The starting design is a 63-residue helical minibinder, and its target is a polymerase nucleotidyl transferase domain-containing protein from an unclassified Bacteroidota bacterium.

Target sequence: MISQSQINDVISKIVTYYKPEKILLFGSYANGTATEDSDLDLLVVKNSDLPRYKRALELRRYLRPFKFLFPIDLLVFTNEELVNQSTSSFSFANDVLSTCKIVYEKK

Starting binder sequence: SPDQRFIAKIRVTFERLWGEARRDEPTPELVDASNRLRAAFRNGAPLEEVLKVQYAFEDAAAQ

The predicted pose of the binder on its target:
């Protein structure tokens, strides 16, 4: 399983080098059901001029030099996008928000 | 692969939400968007393309 120390290291690197507004942990590590086969799931909130589907690739590029040896699933949204999706019954991001834990928030 | 596992999470969530909203009458545009998303899953599209189609579906749903 991915340790809390490893999770904290990923969060620290994202904060330092990507400089997001907020990071949310979701999936099995957030709800306490993680197993040996579970990926780390993070939703990152950051303003961006990139199309939504490109942003996770950009963030992976920032993380690539650190060579984390475990899989990390990444989503990146702006605050405005999360607000716009908050009333949708079909939003994957909104479904994530219903079960996530805030693990970093910029003051 | 890690990407395929994440795509599977997206697919499972989509099918659950679509099934729960089944009693609502979706627009033809939303039905078309859902069919494009299912095609991306079926065709083994890479994660970037799945996300692109997923977000297009979500935008159609927010109308």
């Amino acid at each position: 399983m991915i340790s809390q120390s490893q999770i904290n290291d990923v969060i620290s690197k994202i904060v330092t080098y990507y400089k997001p507004e907020k990071i949310l942990l979701f999936g099995s590590y957030a709800n306490g059901t993680a197993t040996e086969d579970s990926d780390l799931d993070l939703l990152v909130v950051k303003n961006s001029d990139l199309p939504r589907y490109k942003r996770a690739l950009e963030l992976r590029r920032y993380l690539r030099p650190f060579k984390f040896l475990f899989p990390i699933d990444l989503l990146v949204f702006t605050n405005e996008e999360l607000v716009n999706q908050s009333t949708s019954s079909f939003s994957f991001a909104n479904d994530v928000l219903s079960t996530c834990k805030i693990v970093y928030e910029k003051k | 692969s890690p990407d395929q596992r994440f795509i599977a999470k997206i697919r499972v969530t989509f099918e659950r939400l679509w099934g729960e909203a089944r009693r609502d009458e979706p627009t033809p545009e939303l039905v078309d968007a859902s069919n494009r998303l299912r095609a991306a899953f079926r065709n083994g599209a890479p994660l970037e393309e799945v996300l692109k189609v997923q977000y297009a579906f979500e935008d159609a749903a927010a109308q």

The binder sits on the target mainly through helices 1 and 3. From helix 1, R5, K9 and R16 form salt bridges with target aspartates, while F6, I10 and T13 cover a patch that includes the target's L75 and F92. Helix 3 runs past the target's R52 and Y53, and side chains from all three helices gather around the target's loop residue F90. Every structure here, and every gain, loss or tie, is a computed estimate rather than a measurement.

In each step, the mutated residues are the binder's and the partners they contact are the target's.

## Step 1: Position 21

A21→G removes the methyl group of a loop alanine that rests against the target's F90. The variant is about level with the start in the prediction, and is not kept. Glycine only grazes S89 and F90, so the methyl seems to contribute little.

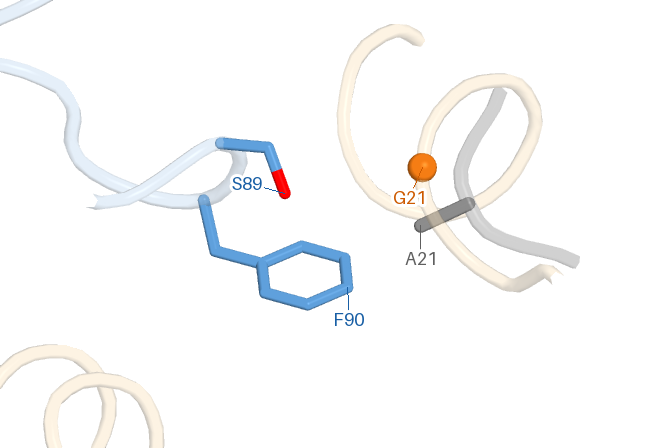
A21→G beside target S89 and F90, with the old side chain in gray, the new one in orange and target residues in blue. In every panel, a dashed line is a polar contact in that particular model; only those that persist from model to model count as bonds in the text.

## Step 2: Position 17

L17→H puts a polar ring in place of a helix 1 leucine that touches F90. Predicted binding is much weaker, and leucine stays. The histidine meets F90 and S91 and hydrogen-bonds to the backbone of S89 and F90. However, the binder's W18 and L30 lose F90 and its T13 loses D95, which may outweigh the new bonds.

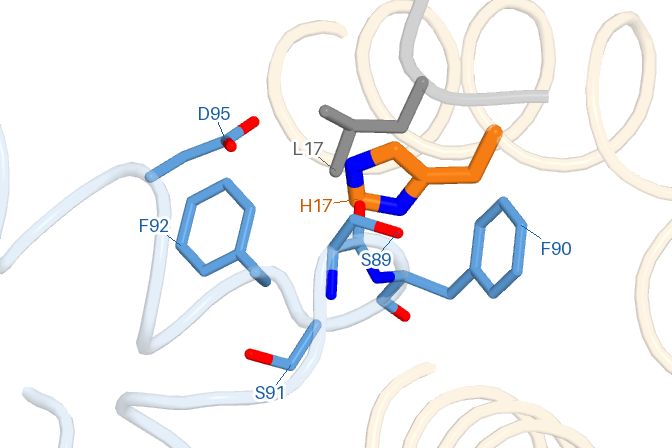
L17→H with target S89, F90, S91, F92 and D95.

## Step 3: Positions 9 and 57

K9→R + F57→Y alters the helix 1 lysine that pairs with D41 and D73, and a helix 3 ring that lies against F90. The pair underperforms in silico and is dropped. Arginine adds a salt bridge to D39, and tyrosine reaches F92 and bonds to the F90 backbone. Meanwhile, the binder's P2, F6 and T13 each lose a partner. Helix 1 may fit less well, but neither mutation can be singled out.

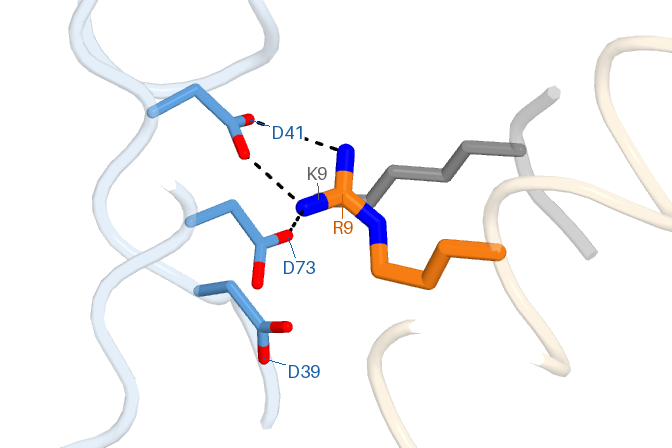
K9→R among target D39, D41 and D73.

## Step 4: Position 53

V53→L enlarges a helix 3 residue that has no lasting contact with the target. It comes out far behind in the prediction and is discarded. Leucine does not reach the target either, and the contacts do not explain the loss. The larger side chain might disturb the binder's own core.

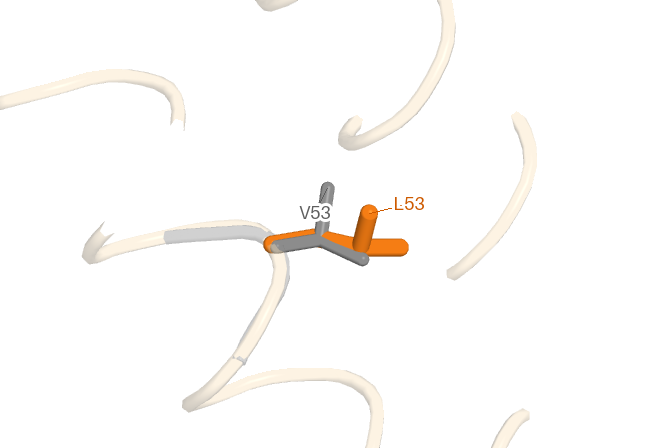
V53→L, with no target residue near enough to draw.

## Step 5: Positions 17 and 54

L17→H + Q54→L combines the histidine, replacing the leucine against F90, with a change to a helix 3 glutamine that brushes F90 and F92. The pair outperforms the start in silico and becomes the best design so far.

H17 again bonds to the S89 and F90 backbone, and now also to D95. L54 only skims F92, but the binder's F6 gains that ring, while its W18, L30 and F57 lose F90. Comparison with step 2 suggests that a nonpolar residue at 54 lets the histidine settle more favorably. What Q54→L would do alone is unknown.

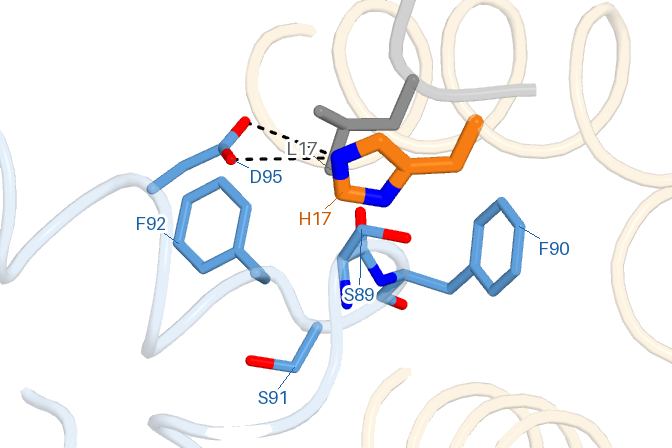
L17→H beside the target's S89, F90, S91, F92 and D95.

## Step 6: Position 10

I10→Q makes a helix 1 residue that leans on F92 polar. This is expected to hurt badly, so isoleucine remains. Glutamine leaves F92 and scarcely reaches D73. The binder shifts, losing salt bridges to D39 from R5 and to R60 from D3, though others form. An amide is probably a poor cover for this nonpolar surface.

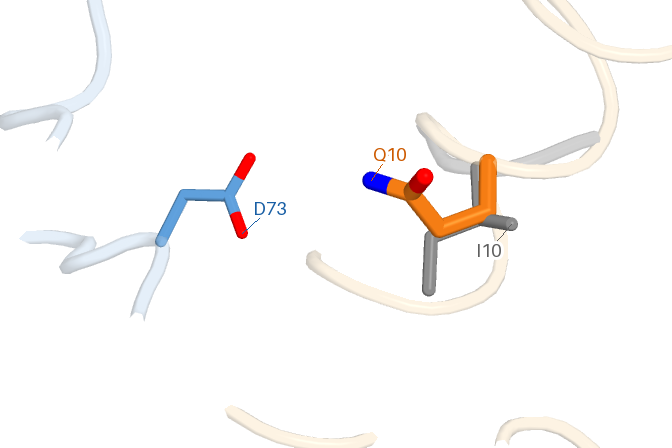
I10→Q near target D73, with the old binder laid onto the new pose.

## Step 7: Positions 17 and 55

H17→L + Y55→E removes the histidine that bonds to the S89–F90 backbone and D95, along with the helix 3 tyrosine that touches R52, Y53 and F77. Predicted binding is weaker, and neither mutation is kept. Both new side chains lack a stable partner, and the binder moves. With two sites changed, the cost cannot be apportioned.

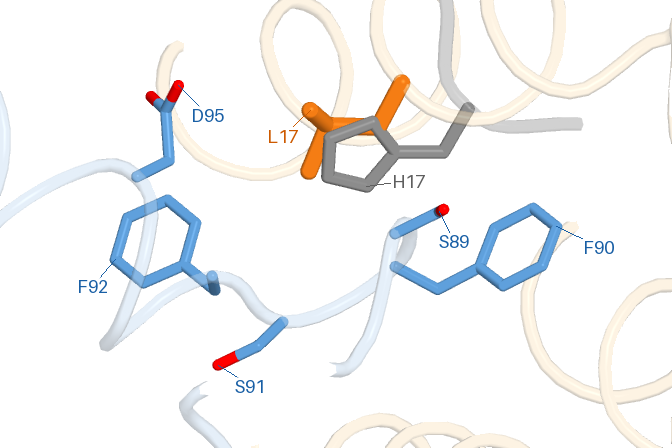
H17→L with target S89, F90, S91, F92 and D95.

## Step 8: Positions 23 and 55

R23→P + Y55→E changes a loop arginine with no regular target partner and the tyrosine against R52, Y53 and F77. The variant falls far behind in the prediction and is set aside. Proline touches F90 and glutamate bonds to the backbone of R52 and Y53, but the F77 contact goes and the pose shifts. The missing ring is a plausible cause, though proline may contribute.

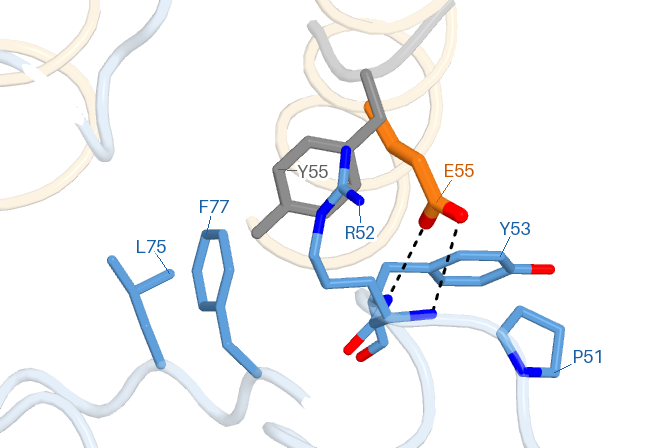
Y55→E among target P51, R52, Y53, L75 and F77.

## Step 9: Position 34

S34→K changes a helix 2 serine that makes no sustained contact with the target. Predicted binding is stronger, and this becomes the best design so far, retaining H17 and L54.

Lysine also stays clear of the target, so any effect is presumably indirect. The binder's W18 and F57 regain F90, while H17 settles against D95 and gives up S91 and its bond to the F90 backbone. Lysine favors helices more than serine does, and may steady the scaffold.

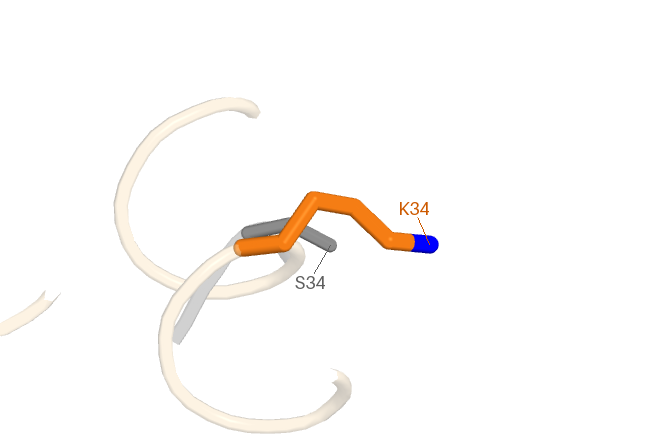
S34→K, with no target residue close enough to show.

## Step 10: Position 55

Y55→E, on its own, replaces the ring that meets R52, Y53 and F77. It underperforms by a wide margin in silico, and tyrosine stays. Glutamate touches P51 and R52 and bonds to the backbone of R52 and Y53, while the binder's E58 gains a salt bridge to R52. These polar gains apparently cannot replace a broad aromatic surface against Y53 and F77.

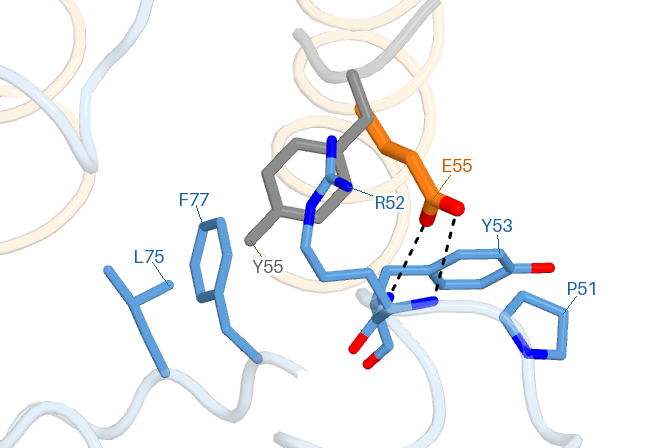
Y55→E beside target P51, R52, Y53, L75 and F77.

## Step 11: Positions 6 and 55

F6→R + Y55→E puts charges in place of two rings, one now nestled among F26, D73, L75 and F92, the other against R52, Y53 and F77. Predicted binding is far weaker, and the pair is dropped. The model cannot place this binder reliably. Since Y55→E is already costly alone, the arginine's share is unclear.

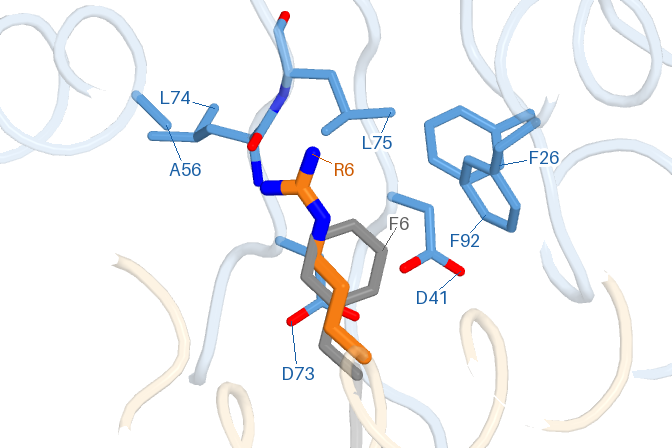
F6→R near target F26, D73, L75 and F92, with the variant laid onto the earlier design's pose.

## Step 12: Positions 13 and 59

T13→I + D59→Q changes a helix 1 threonine touching F92 and D95, and the helix 3 aspartate paired with R52. Together they are expected to hurt substantially, and are not kept. Isoleucine retains the threonine's partners, but glutamine loses R52, which pairs with the binder's E58 instead. Its F6 also loses F26 and F92, and its Y55 loses Y53. Either the missing charge or the added bulk could be responsible.

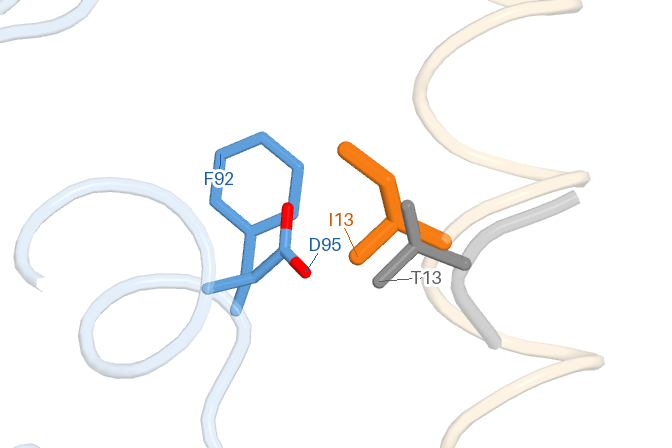
T13→I against target F92 and D95.

## Step 13: Positions 48 and 59

E48→I + D59→Q removes two acids from helix 3, one lying along Y53 and L57, the other paired with R52. The variant comes out far behind in the prediction and is discarded. No trustworthy arrangement emerges, so new contacts cannot be read. Losing negative charge opposite a basic target helix is one possible reason.

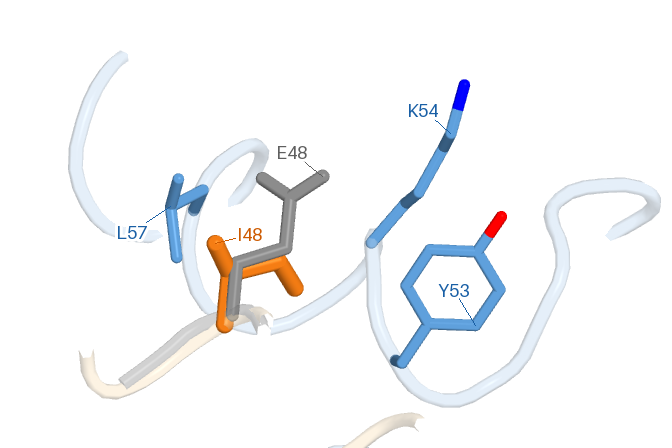
E48→I near target Y53, K54 and L57, with the variant laid onto the earlier design's pose.

## Step 14: Position 10

I10→F swaps the isoleucine against F92 for an aromatic ring. Predicted binding is essentially unchanged, so the best design so far stands. Phenylalanine keeps F92 and adds L75, but the binder's F6 loses F92, and its T13 and H17 no longer rest on D95. Taken with step 6, this suggests that being nonpolar matters more here than exact shape.

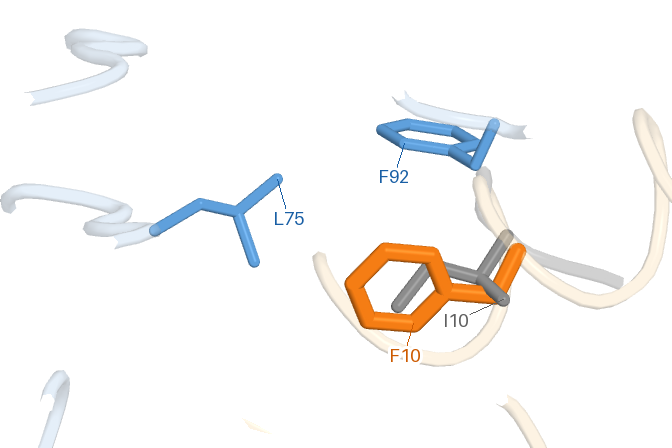
I10→F with target L75 and F92.

## Step 15: Position 57

F57→N replaces the helix 3 ring against F90 with a small amide. It underperforms heavily in silico, and phenylalanine stays. Asparagine finds no lasting partner, the binder's W18 loses F90, and H17 loses its bond to the S89 backbone. The ring probably helps organize the whole cluster around this loop.

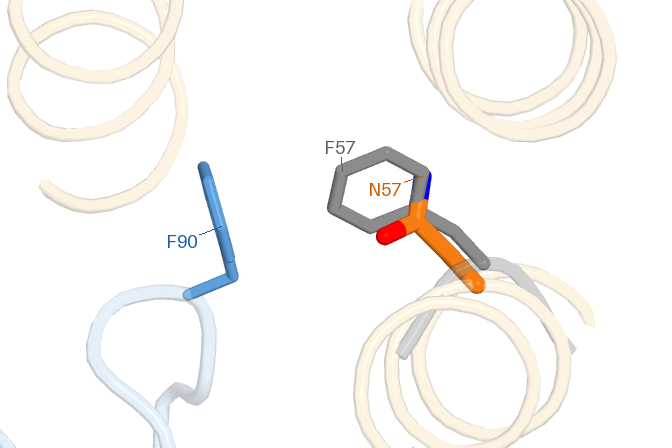
F57→N beside target F90.

## Step 16: Position 55

Y55→L offers an aliphatic side chain where tyrosine meets R52, Y53 and F77. Predicted binding is much weaker, and the mutation is dropped. The binder's placement is too uncertain to give contacts. With both leucine and glutamate faring poorly, the site seems to need tyrosine's size or flat ring, beyond simple hydrophobicity.

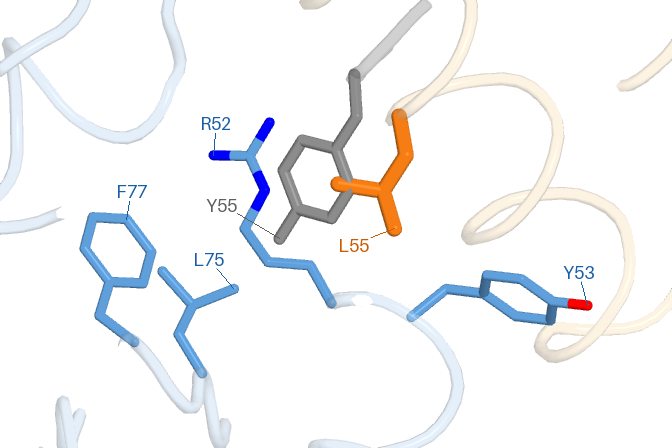
Y55→L among target R52, Y53, L75 and F77.

## Step 17: Positions 48 and 54

E48→Q + L54→E neutralizes the glutamate along Y53 and L57 and adds a charge where leucine skims F92. The pair lands far behind in the prediction and is not carried forward. The binder sits differently, with neither new residue engaging the target. A charge near F92 may be unfavorable, but the change at 48 could matter too.

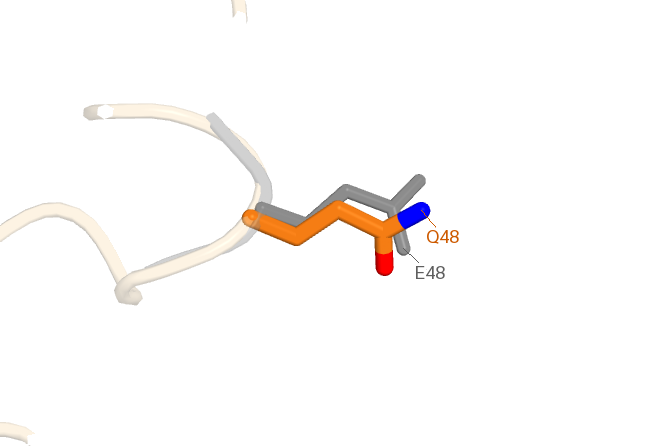
E48→Q, with the old binder laid onto the new pose and no target residue near enough to draw.

## Step 18: Positions 3 and 9

D3→Y + K9→H replaces two charged helix 1 residues, the aspartate paired with R60 and the lysine paired with D41 and D73. This is expected to hurt greatly, and neither is kept. Tyrosine lies against R60 and hydrogen-bonds to it, while histidine touches F92. The salt bridges at both positions disappear, a likely cause that cannot be divided between them.

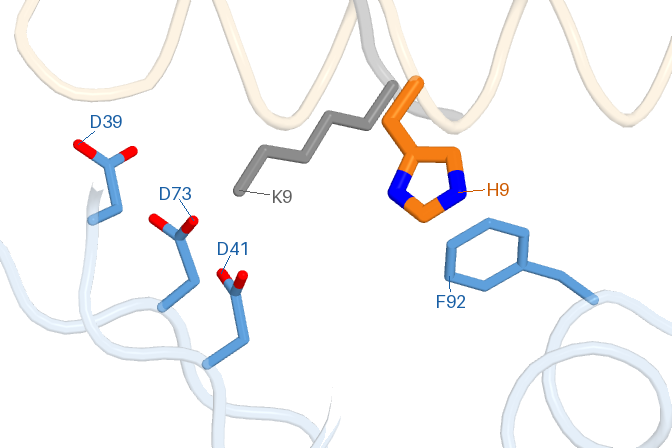
K9→H with target D39, D41, D73 and F92.

## What the target wants

The best design overall comes from step 9. It carries L17→H + S34→K + Q54→L, and it far outperforms the start in silico, with a confidently predicted interface.

Final binder sequence: SPDQRFIAKIRVTFERHWGEARRDEPTPELVDAKNRLRAAFRNGAPLEEVLKVLYAFEDAAAQ

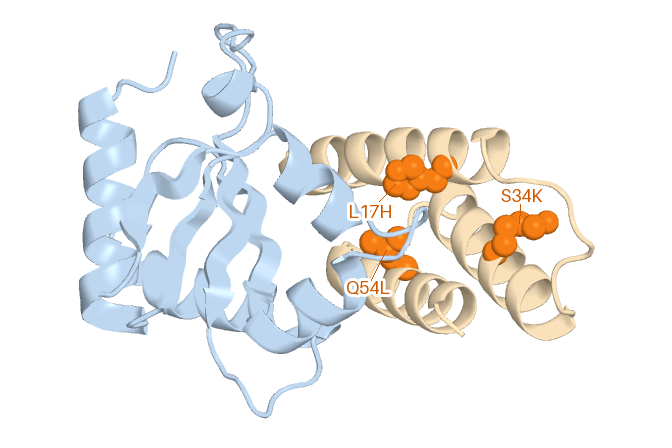
The whole final complex, with the target in pale blue, the binder in pale orange and side chains that differ from the start as orange spheres.

The predictions favor aromatic and nonpolar side chains over the target's exposed rings. The clearest cases are the binder's Y55 against target R52, Y53 and F77, its F57 against F90, and isoleucine or phenylalanine at position 10 against F92. Binder F6 and W18 also cover these surfaces, though neither is tested alone.

Around this center, the favored design matches the target's charges: binder R5, K9 and R16 meet D39, D41, D73 and D95, while binder D3 and D59 meet R60 and R52. Binder E48 lies along the target's Y53 and L57. Variants that remove the charge at 3, 9, 48 or 59 fare poorly, but always alongside a second mutation.

At the target's S89–F90 loop, the predictions favor histidine at binder position 17 when leucine occupies 54. Away from the interface, they prefer lysine to serine at 34 and valine to leucine at 53. Above all, they argue against shrinking the rings at 55 and 57, making position 10 polar, or trading broad nonpolar contact for extra hydrogen bonds.